Recognition of 8-oxo-dGTP diphosphatase by a minibinder

A protein surface that mixes charged and nonpolar side chains poses a double problem. A partner must cover the nonpolar groups closely enough to displace water, yet leave each nearby charge either solvated or paired. The site considered here, formed from helix, strand and loop residues of a bacterial 8-oxo-dGTP diphosphatase, is such a surface, and its partner is a minibinder of 64 residues.

Target sequence: MCADRTTIVVAALLCEQARLLICQRAPTGEFPNKWEFPGGKLEPGEDPQAALRRELFEELAILAEIGEEVWRTEHQYPGYPPVRLLFFAVRSYSGTVENRVFQQVRWTALPDLVSYDFLEADRPLVESLASGEMLLSECEKPQS

Starting binder sequence: LHFTIKEKFEIMRMLYKAFRKSAKEIKQAEKDKAKGDKKAEKIIKMNRERIAKILAEVEMVLQR

This is the structural model for those sequences.
Amino acid sequence: MCADRTTIVVAALLCEQARLLICQRAPTGEFPNKWEFPGGKLEPGEDPQAALRRELFEELAILAEIGEEVWRTEHQYPGYPPVRLLFFAVRSYSGTVENRVFQQVRWTALPDLVSYDFLEADRPLVESLASGEMLLSECEKPQS
Amino acid sequence: LHFTIKEKFEIMRMLYKAFRKSAKEIKQAEKDKAKGDKKAEKIIKMNRERIAKILAEVEMVLQR
């Protein structure tokens, strides 16, 4: 039986100088205070990269050039429909990151990611990034 | 930044929607200001800045 009601969620791995932008959810509402990558659900008729571009603009005030999908996973939280999460690298962006919706945002060195209380669905990706098992070319630019 | 023609069309729709949202927020905040709401001036300023940024993004997207 195919999954009829799976929600597609897109998220960005926005990296500069070996630091990823990570975001803390509000202290109220769903999954309070958990950490996540910026992104959101697709709207009807929206392709994943367009959805992610829209979400980054709405949440962080940046206009992003979305790169390749680099990770995907499926997860079901208790009491919620199944989700399919698609993670994309960000090639570049215009604008300055402005936190419009999160409790806080942080540029975090990859090894330090494991010290944050991420959503359960994100943890395998976080561990892979922090250990260096997964590499992002956008993170490999030398510091000036 | 490099966008395909299809992506430029999608981005222009997104920017237009954002422009309309900020314009509506200014209109509501002007009403609130008239009623003495002290937060309204900050909301107006914030959204005017957002519109200025939207227009700059439109110019960038429309360049060759």

All structures are computer models, and the effects on binding are predicted from them rather than measured. Each step applies one or more mutations to the parent, the best binder up to that point.

1. If the binder is mutated by Leu1Ile + Ile11Ala, it is predicted to bind much less strongly. In the parent, Leu1 rests on target Tyr93 and Ser94, while Ile11, in the first helix, lies against target Arg53 and Leu63. The variant cannot be placed reliably on the target. Alanine may leave a cavity, but the effects of the two mutations cannot be separated.

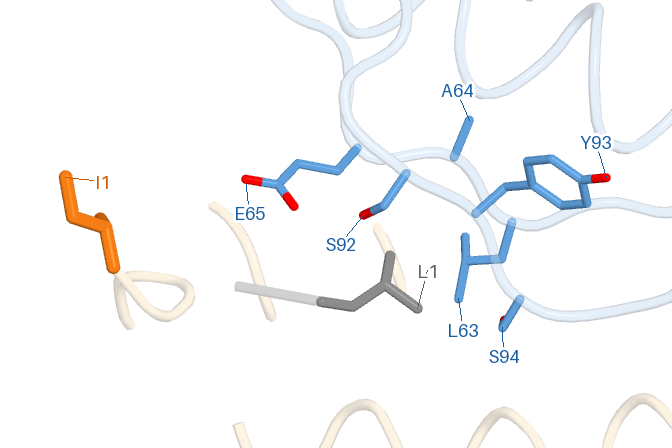
Leu1Ile overlaid on the parent's pose near target Leu63, Tyr93 and Ser94, with the old side chain gray, the new one orange and target residues blue. These views use one predicted model apiece and draw its polar contacts as dashes; the text follows the consensus of the predictions, so the two can differ.

2. Carrying Ile11Glu, the binder is expected to be much weaker than the parent, and no dependable bound model emerges. Although target Arg53 offers a positive charge nearby, a carboxylate is probably too costly to bury where isoleucine covers target Leu63.

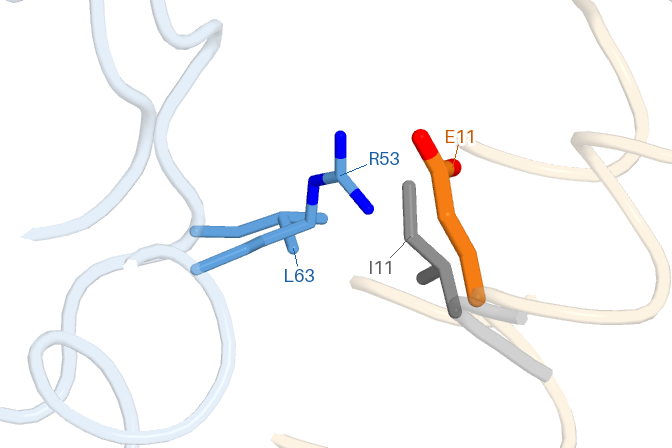
Ile11Glu overlaid on the parent's pose, with target Arg53 and Leu63.

3. For predicted binding, Phe3Met is highly detrimental. Phe3, in the binder's N-terminal loop, lies along target strand residues Leu63, Ala64 and Glu65; with methionine, the binding geometry becomes uncertain. Both side chains are nonpolar, which suggests that the flat, rigid ring itself matters.

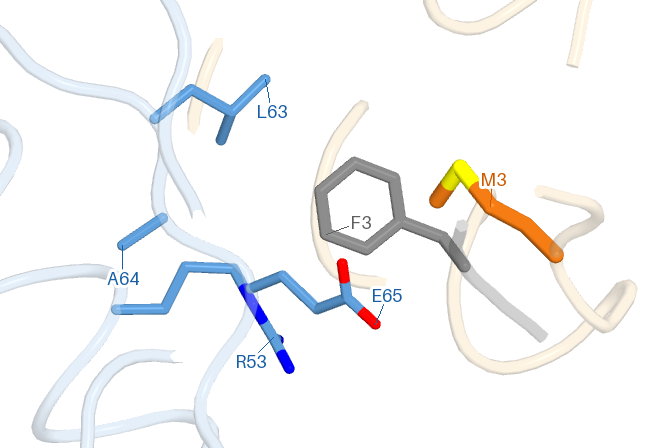
Phe3Met overlaid on the parent's pose, with target Leu63, Ala64 and Glu65.

4. If the binder receives Arg50Thr, it is predicted to bind less strongly. Arg50, in the second helix, lies against target Arg100 despite their like charges, whereas threonine hardly reaches it. The contact made by the long side chain apparently outweighs any repulsion.

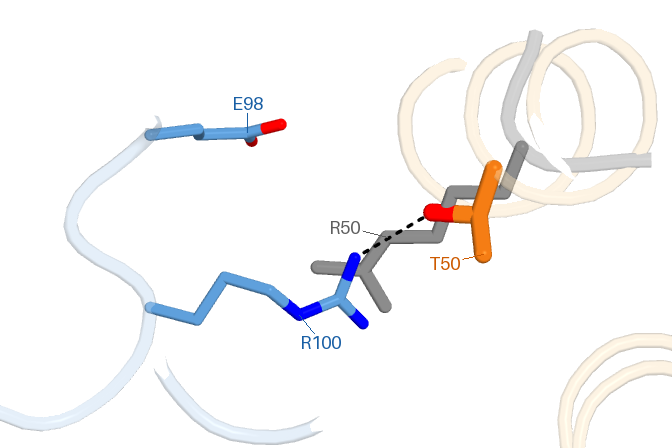
Arg50Thr with target Glu98 and Arg100.

5. With Phe3Ser, the binder is computed to be far weaker than the parent and has no well-defined position on the target. A small hydroxyl side chain presumably cannot replace the ring's cover of target Leu63, Ala64 and Glu65, in agreement with step 3.

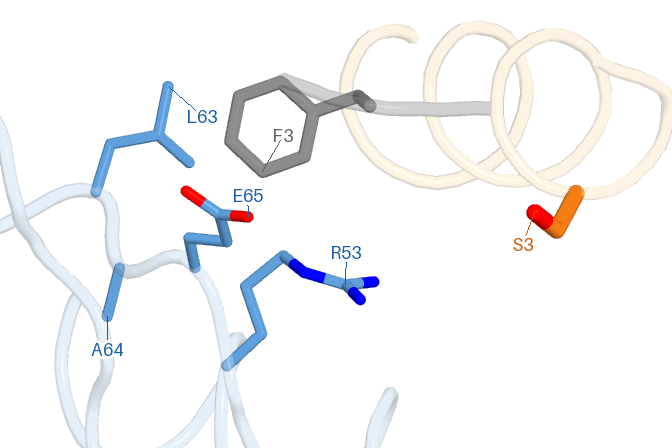
Phe3Ser overlaid on the parent's pose, with target Leu63, Ala64 and Glu65.

6. For modelled binding, Leu1Asn + Ile11Glu is severely detrimental. Polar groups replace the hydrocarbon that meets target Tyr93 and Ser94 at one position and target Arg53 and Leu63 at the other, and no reliable complex results. Ile11Glu alone has a similar effect, so little can be inferred about the asparagine.

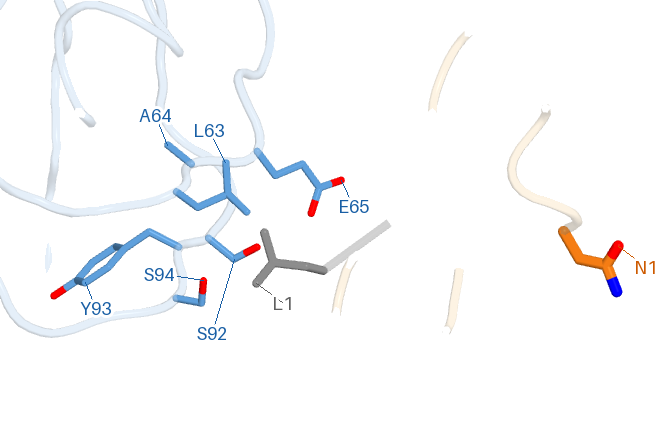
Leu1Asn overlaid on the parent's pose, with target Ser92, Tyr93 and Ser94.

7. If Leu15Lys is introduced, the binder is expected to bind much less strongly. In the parent's first helix, Leu15 touches the ring of target Phe57; the variant's placement is unresolved. The likely cost is the exchange of a branched hydrocarbon for a charged group that needs water.

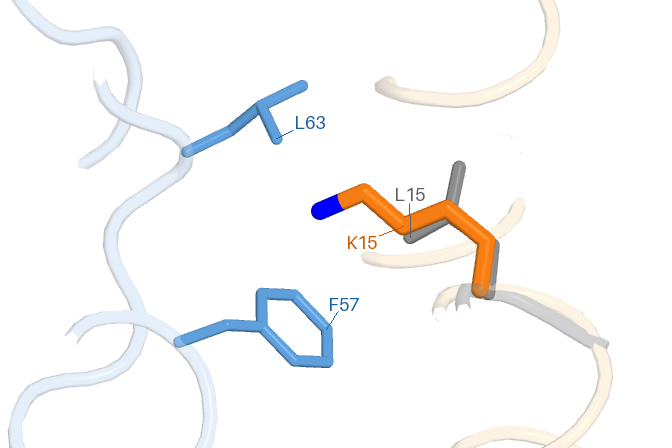
Leu15Lys overlaid on the parent's pose, with target Phe57 and Leu63.

8. Carrying Glu10Gln + Ile11His, the binder is predicted to be far weaker than the parent. Binder Glu10 forms a salt bridge with target Arg53 but also sits near the like charge of target Asp47. Glutamine removes attraction and repulsion together, while histidine brings a polar ring to the position facing target Leu63. Either could be responsible, and the modelled complex is too uncertain to say.

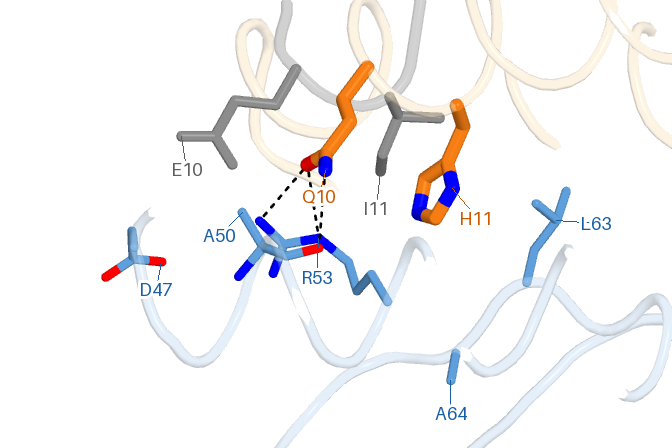
Glu10Gln + Ile11His with target Asp47, Arg53 and Leu63.

9. For computed binding, Glu7Gln is highly detrimental. Glu7, in the first helix, lies against target Arg53 and forms a salt bridge with it. Glutamine has nearly the same shape, yet yields no trustworthy bound arrangement, which points to the negative charge as the important feature.

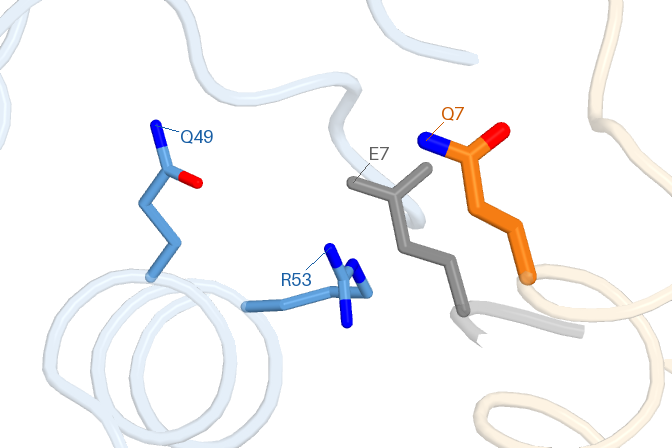
Glu7Gln with target Gln49 and Arg53.

10. If the binder is mutated by Glu7Arg + Ala18Gly, it is predicted to bind far less strongly, and its docking becomes uncertain. The first mutation turns a partner of target Arg53 into a like charge. The second removes a methyl group from contact with target Phe57 and may loosen the helix. Both plausibly contribute.

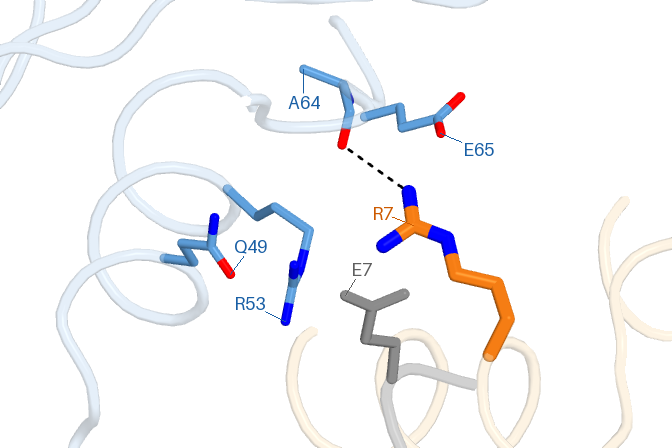
Glu7Arg with target Gln49, Arg53 and Glu65.

11. Bearing His2Leu, the binder is expected to be weaker than the parent. Histidine and leucine at this loop position both merely graze target Glu65, so the contacts do not explain the loss.

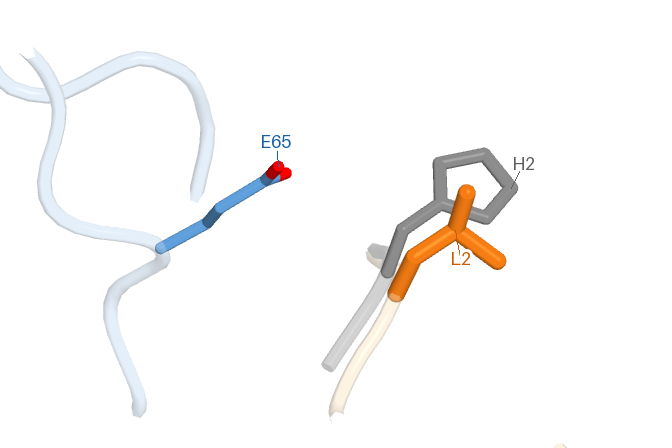
His2Leu with target Glu65.

12. For predicted binding, Glu57Phe is highly beneficial. Glu57, in the binder's second helix, touches target Leu63 and hydrogen-bonds to target Ser94. The new ring gives up that bond but settles against target Phe57, Ala61, Ile62, Leu63, Ser94 and Gly95, and binder Met60 gains contact with target Leu63. Broad burial of a largely nonpolar patch probably more than repays the lost hydrogen bond. This variant becomes the parent.

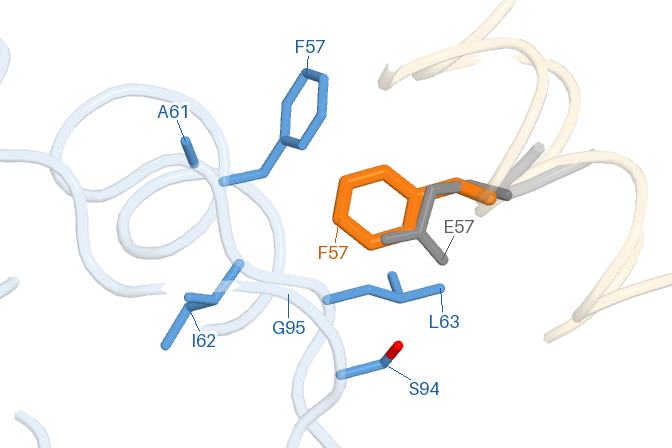
Binder Glu57Phe with target Phe57, Ile62, Leu63 and Ser94.

13. If the new parent receives Glu7Asn + Arg50Met, it is predicted to bind less strongly. Methionine removes the like-charge pairing with target Arg100 and lies against both that residue and target Phe57. Asparagine, however, loses the salt bridge to target Arg53, and binder Phe3 slips off target Ala64 and Glu65. These losses may outweigh anything methionine offers.

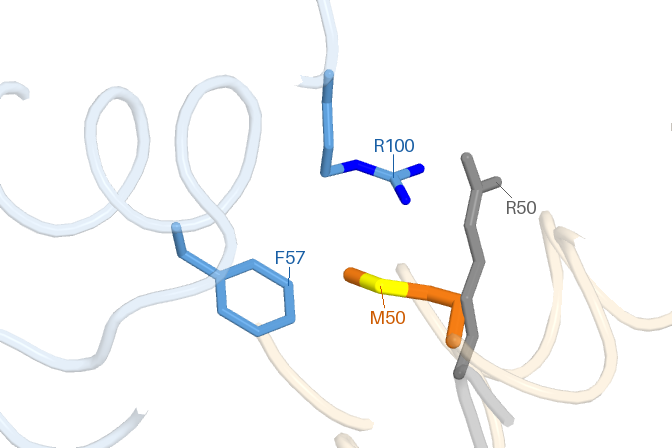
Arg50Met with target Phe57 and Arg100.

14. Carrying Leu1Met, the binder is computed to be much weaker than the parent. Leu1 here nestles among target Glu65, Ser92, Tyr93 and Ser94, whereas the variant has no reliable placement. The compact, branched shape of leucine seems to suit this spot better than a flexible chain of similar size.

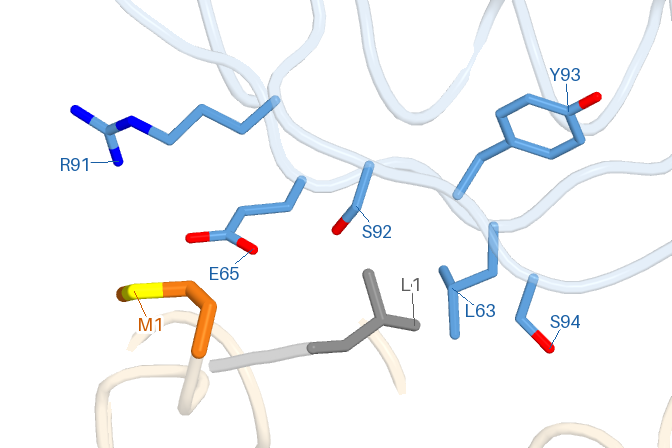
Leu1Met overlaid on the parent's pose, with target Glu65, Ser92, Tyr93 and Ser94.

15. For modelled binding, Phe3Ala + Ile54Met is severely detrimental, leaving the complex ill defined. Alanine removes the ring from target Leu63, Ala64 and Glu65, while the parent's Ile54 only brushes target Phe57. Steps 3 and 5 make the lost ring the likelier cause, though it is not isolated here.

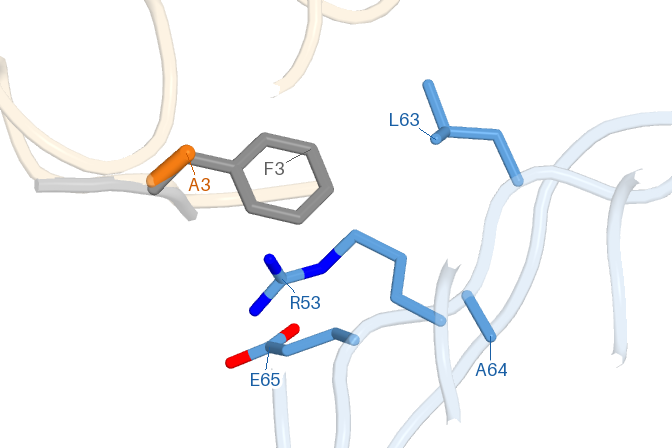
Phe3Ala overlaid on the parent's pose, with target Leu63, Ala64 and Glu65.

16. If Ala18Asn + Val61Lys is introduced, the binder is expected to bind less strongly. Asparagine still meets target Phe57, and lysine, like valine, scarcely reaches target Leu63. The changes lie elsewhere: binder Ile54 gains contact with target Phe57, but binder Met60 leaves target Leu63 and Ser94, and binder Glu49 approaches the like charge of target Glu98. The second helix may be less favorably seated.

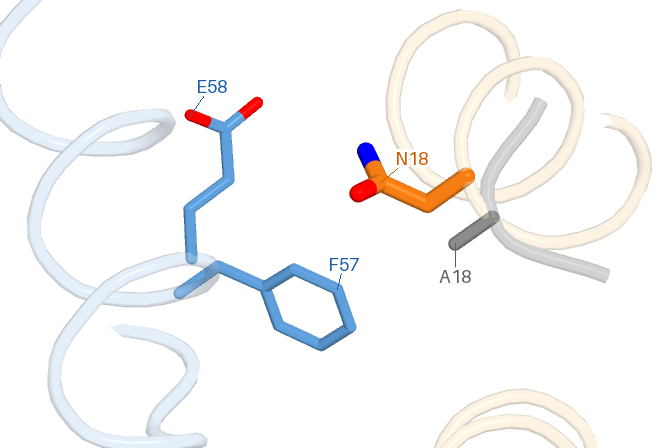
Ala18Asn with target Phe57 and Glu58.

17. With His2Val + Glu7Tyr, the binder is predicted to be far weaker than the parent. Valine loses histidine's marginal contact with target Glu65, and tyrosine touches target Arg53 but cannot form a salt bridge. Binder Leu1, Phe57 and Met60 also part from target Tyr93, Ile62 and Leu63, respectively. The result fits a need for charge at binder position 7, although valine may contribute.

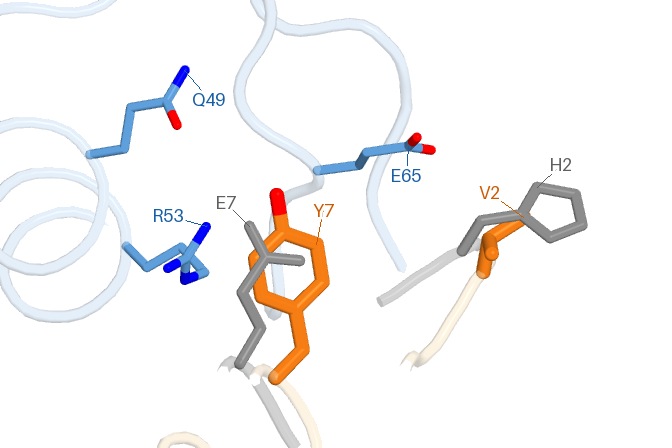
His2Val + Glu7Tyr with target Gln49, Arg53 and Glu65.

18. For computed binding, Thr4Ser + Lys35Asn is beneficial. Neither position, one in the N-terminal loop and one in the first helix, touches the target consistently before or after, and binder Leu1 loses its contact with target Glu65. The contacts do not account for the gain. Both mutations are carried into the parent.

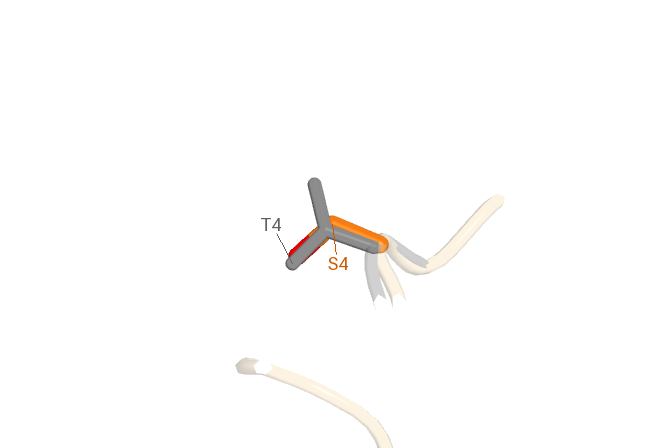
Thr4Ser, with no target residue close enough to be drawn.

19. If this parent is mutated by Glu7Gln + Phe9Glu, it is predicted to bind much less strongly, with no dependable bound geometry. Binder Phe9 has no lasting contact with the target, whereas binder Glu7 pairs with target Arg53. Loss of that salt bridge could suffice, as step 9 suggests, but an effect of Phe9Glu is not excluded.

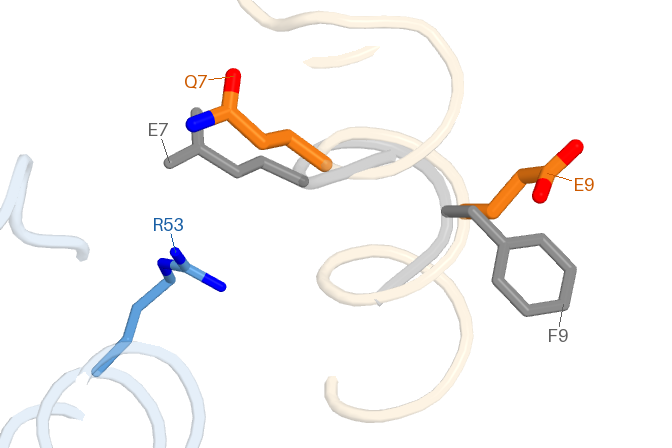
Glu7Gln + Phe9Glu overlaid on the parent's pose, with target Arg53.

The best design is that of step 18, which carries Thr4Ser + Lys35Asn + Glu57Phe. Its interface is modelled with confidence, and it is predicted to bind far more strongly than the starting binder.

Final binder sequence: LHFSIKEKFEIMRMLYKAFRKSAKEIKQAEKDKANGDKKAEKIIKMNRERIAKILAFVEMVLQR

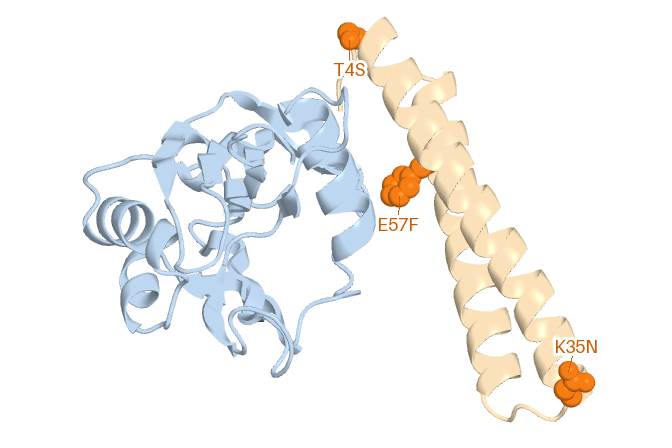
The final complex, with the target pale blue, the binder pale orange and the side chains that differ from the start as orange spheres.

The predictions favor a binder that covers target Phe57 and Leu63 with closely fitting nonpolar side chains. The largest gain comes from phenylalanine at binder position 57, which spans both residues and reaches target Ile62, Ser94 and Gly95. Binder Ile11 and Met60 add cover over target Leu63, while binder Met14, Leu15 and Ala18 meet target Phe57, although Met14 and Met60 are untested by mutation. Along the target's strands, shape appears to matter as well as hydrophobicity: the models prefer leucine at binder position 1 and phenylalanine at position 3, even over methionine.

Around this patch, the predictions favor glutamate at binder position 7, paired with target Arg53, and arginine over threonine at position 50, beside target Arg100. Binder Glu10 and Lys53 form further salt bridges, to target Arg53 and Glu98 respectively, whose separate worth is unknown. The changes to avoid, on this computed evidence, are placing a charge at binder position 11 or 15, removing the ring at position 3, and giving up the negative charge at position 7.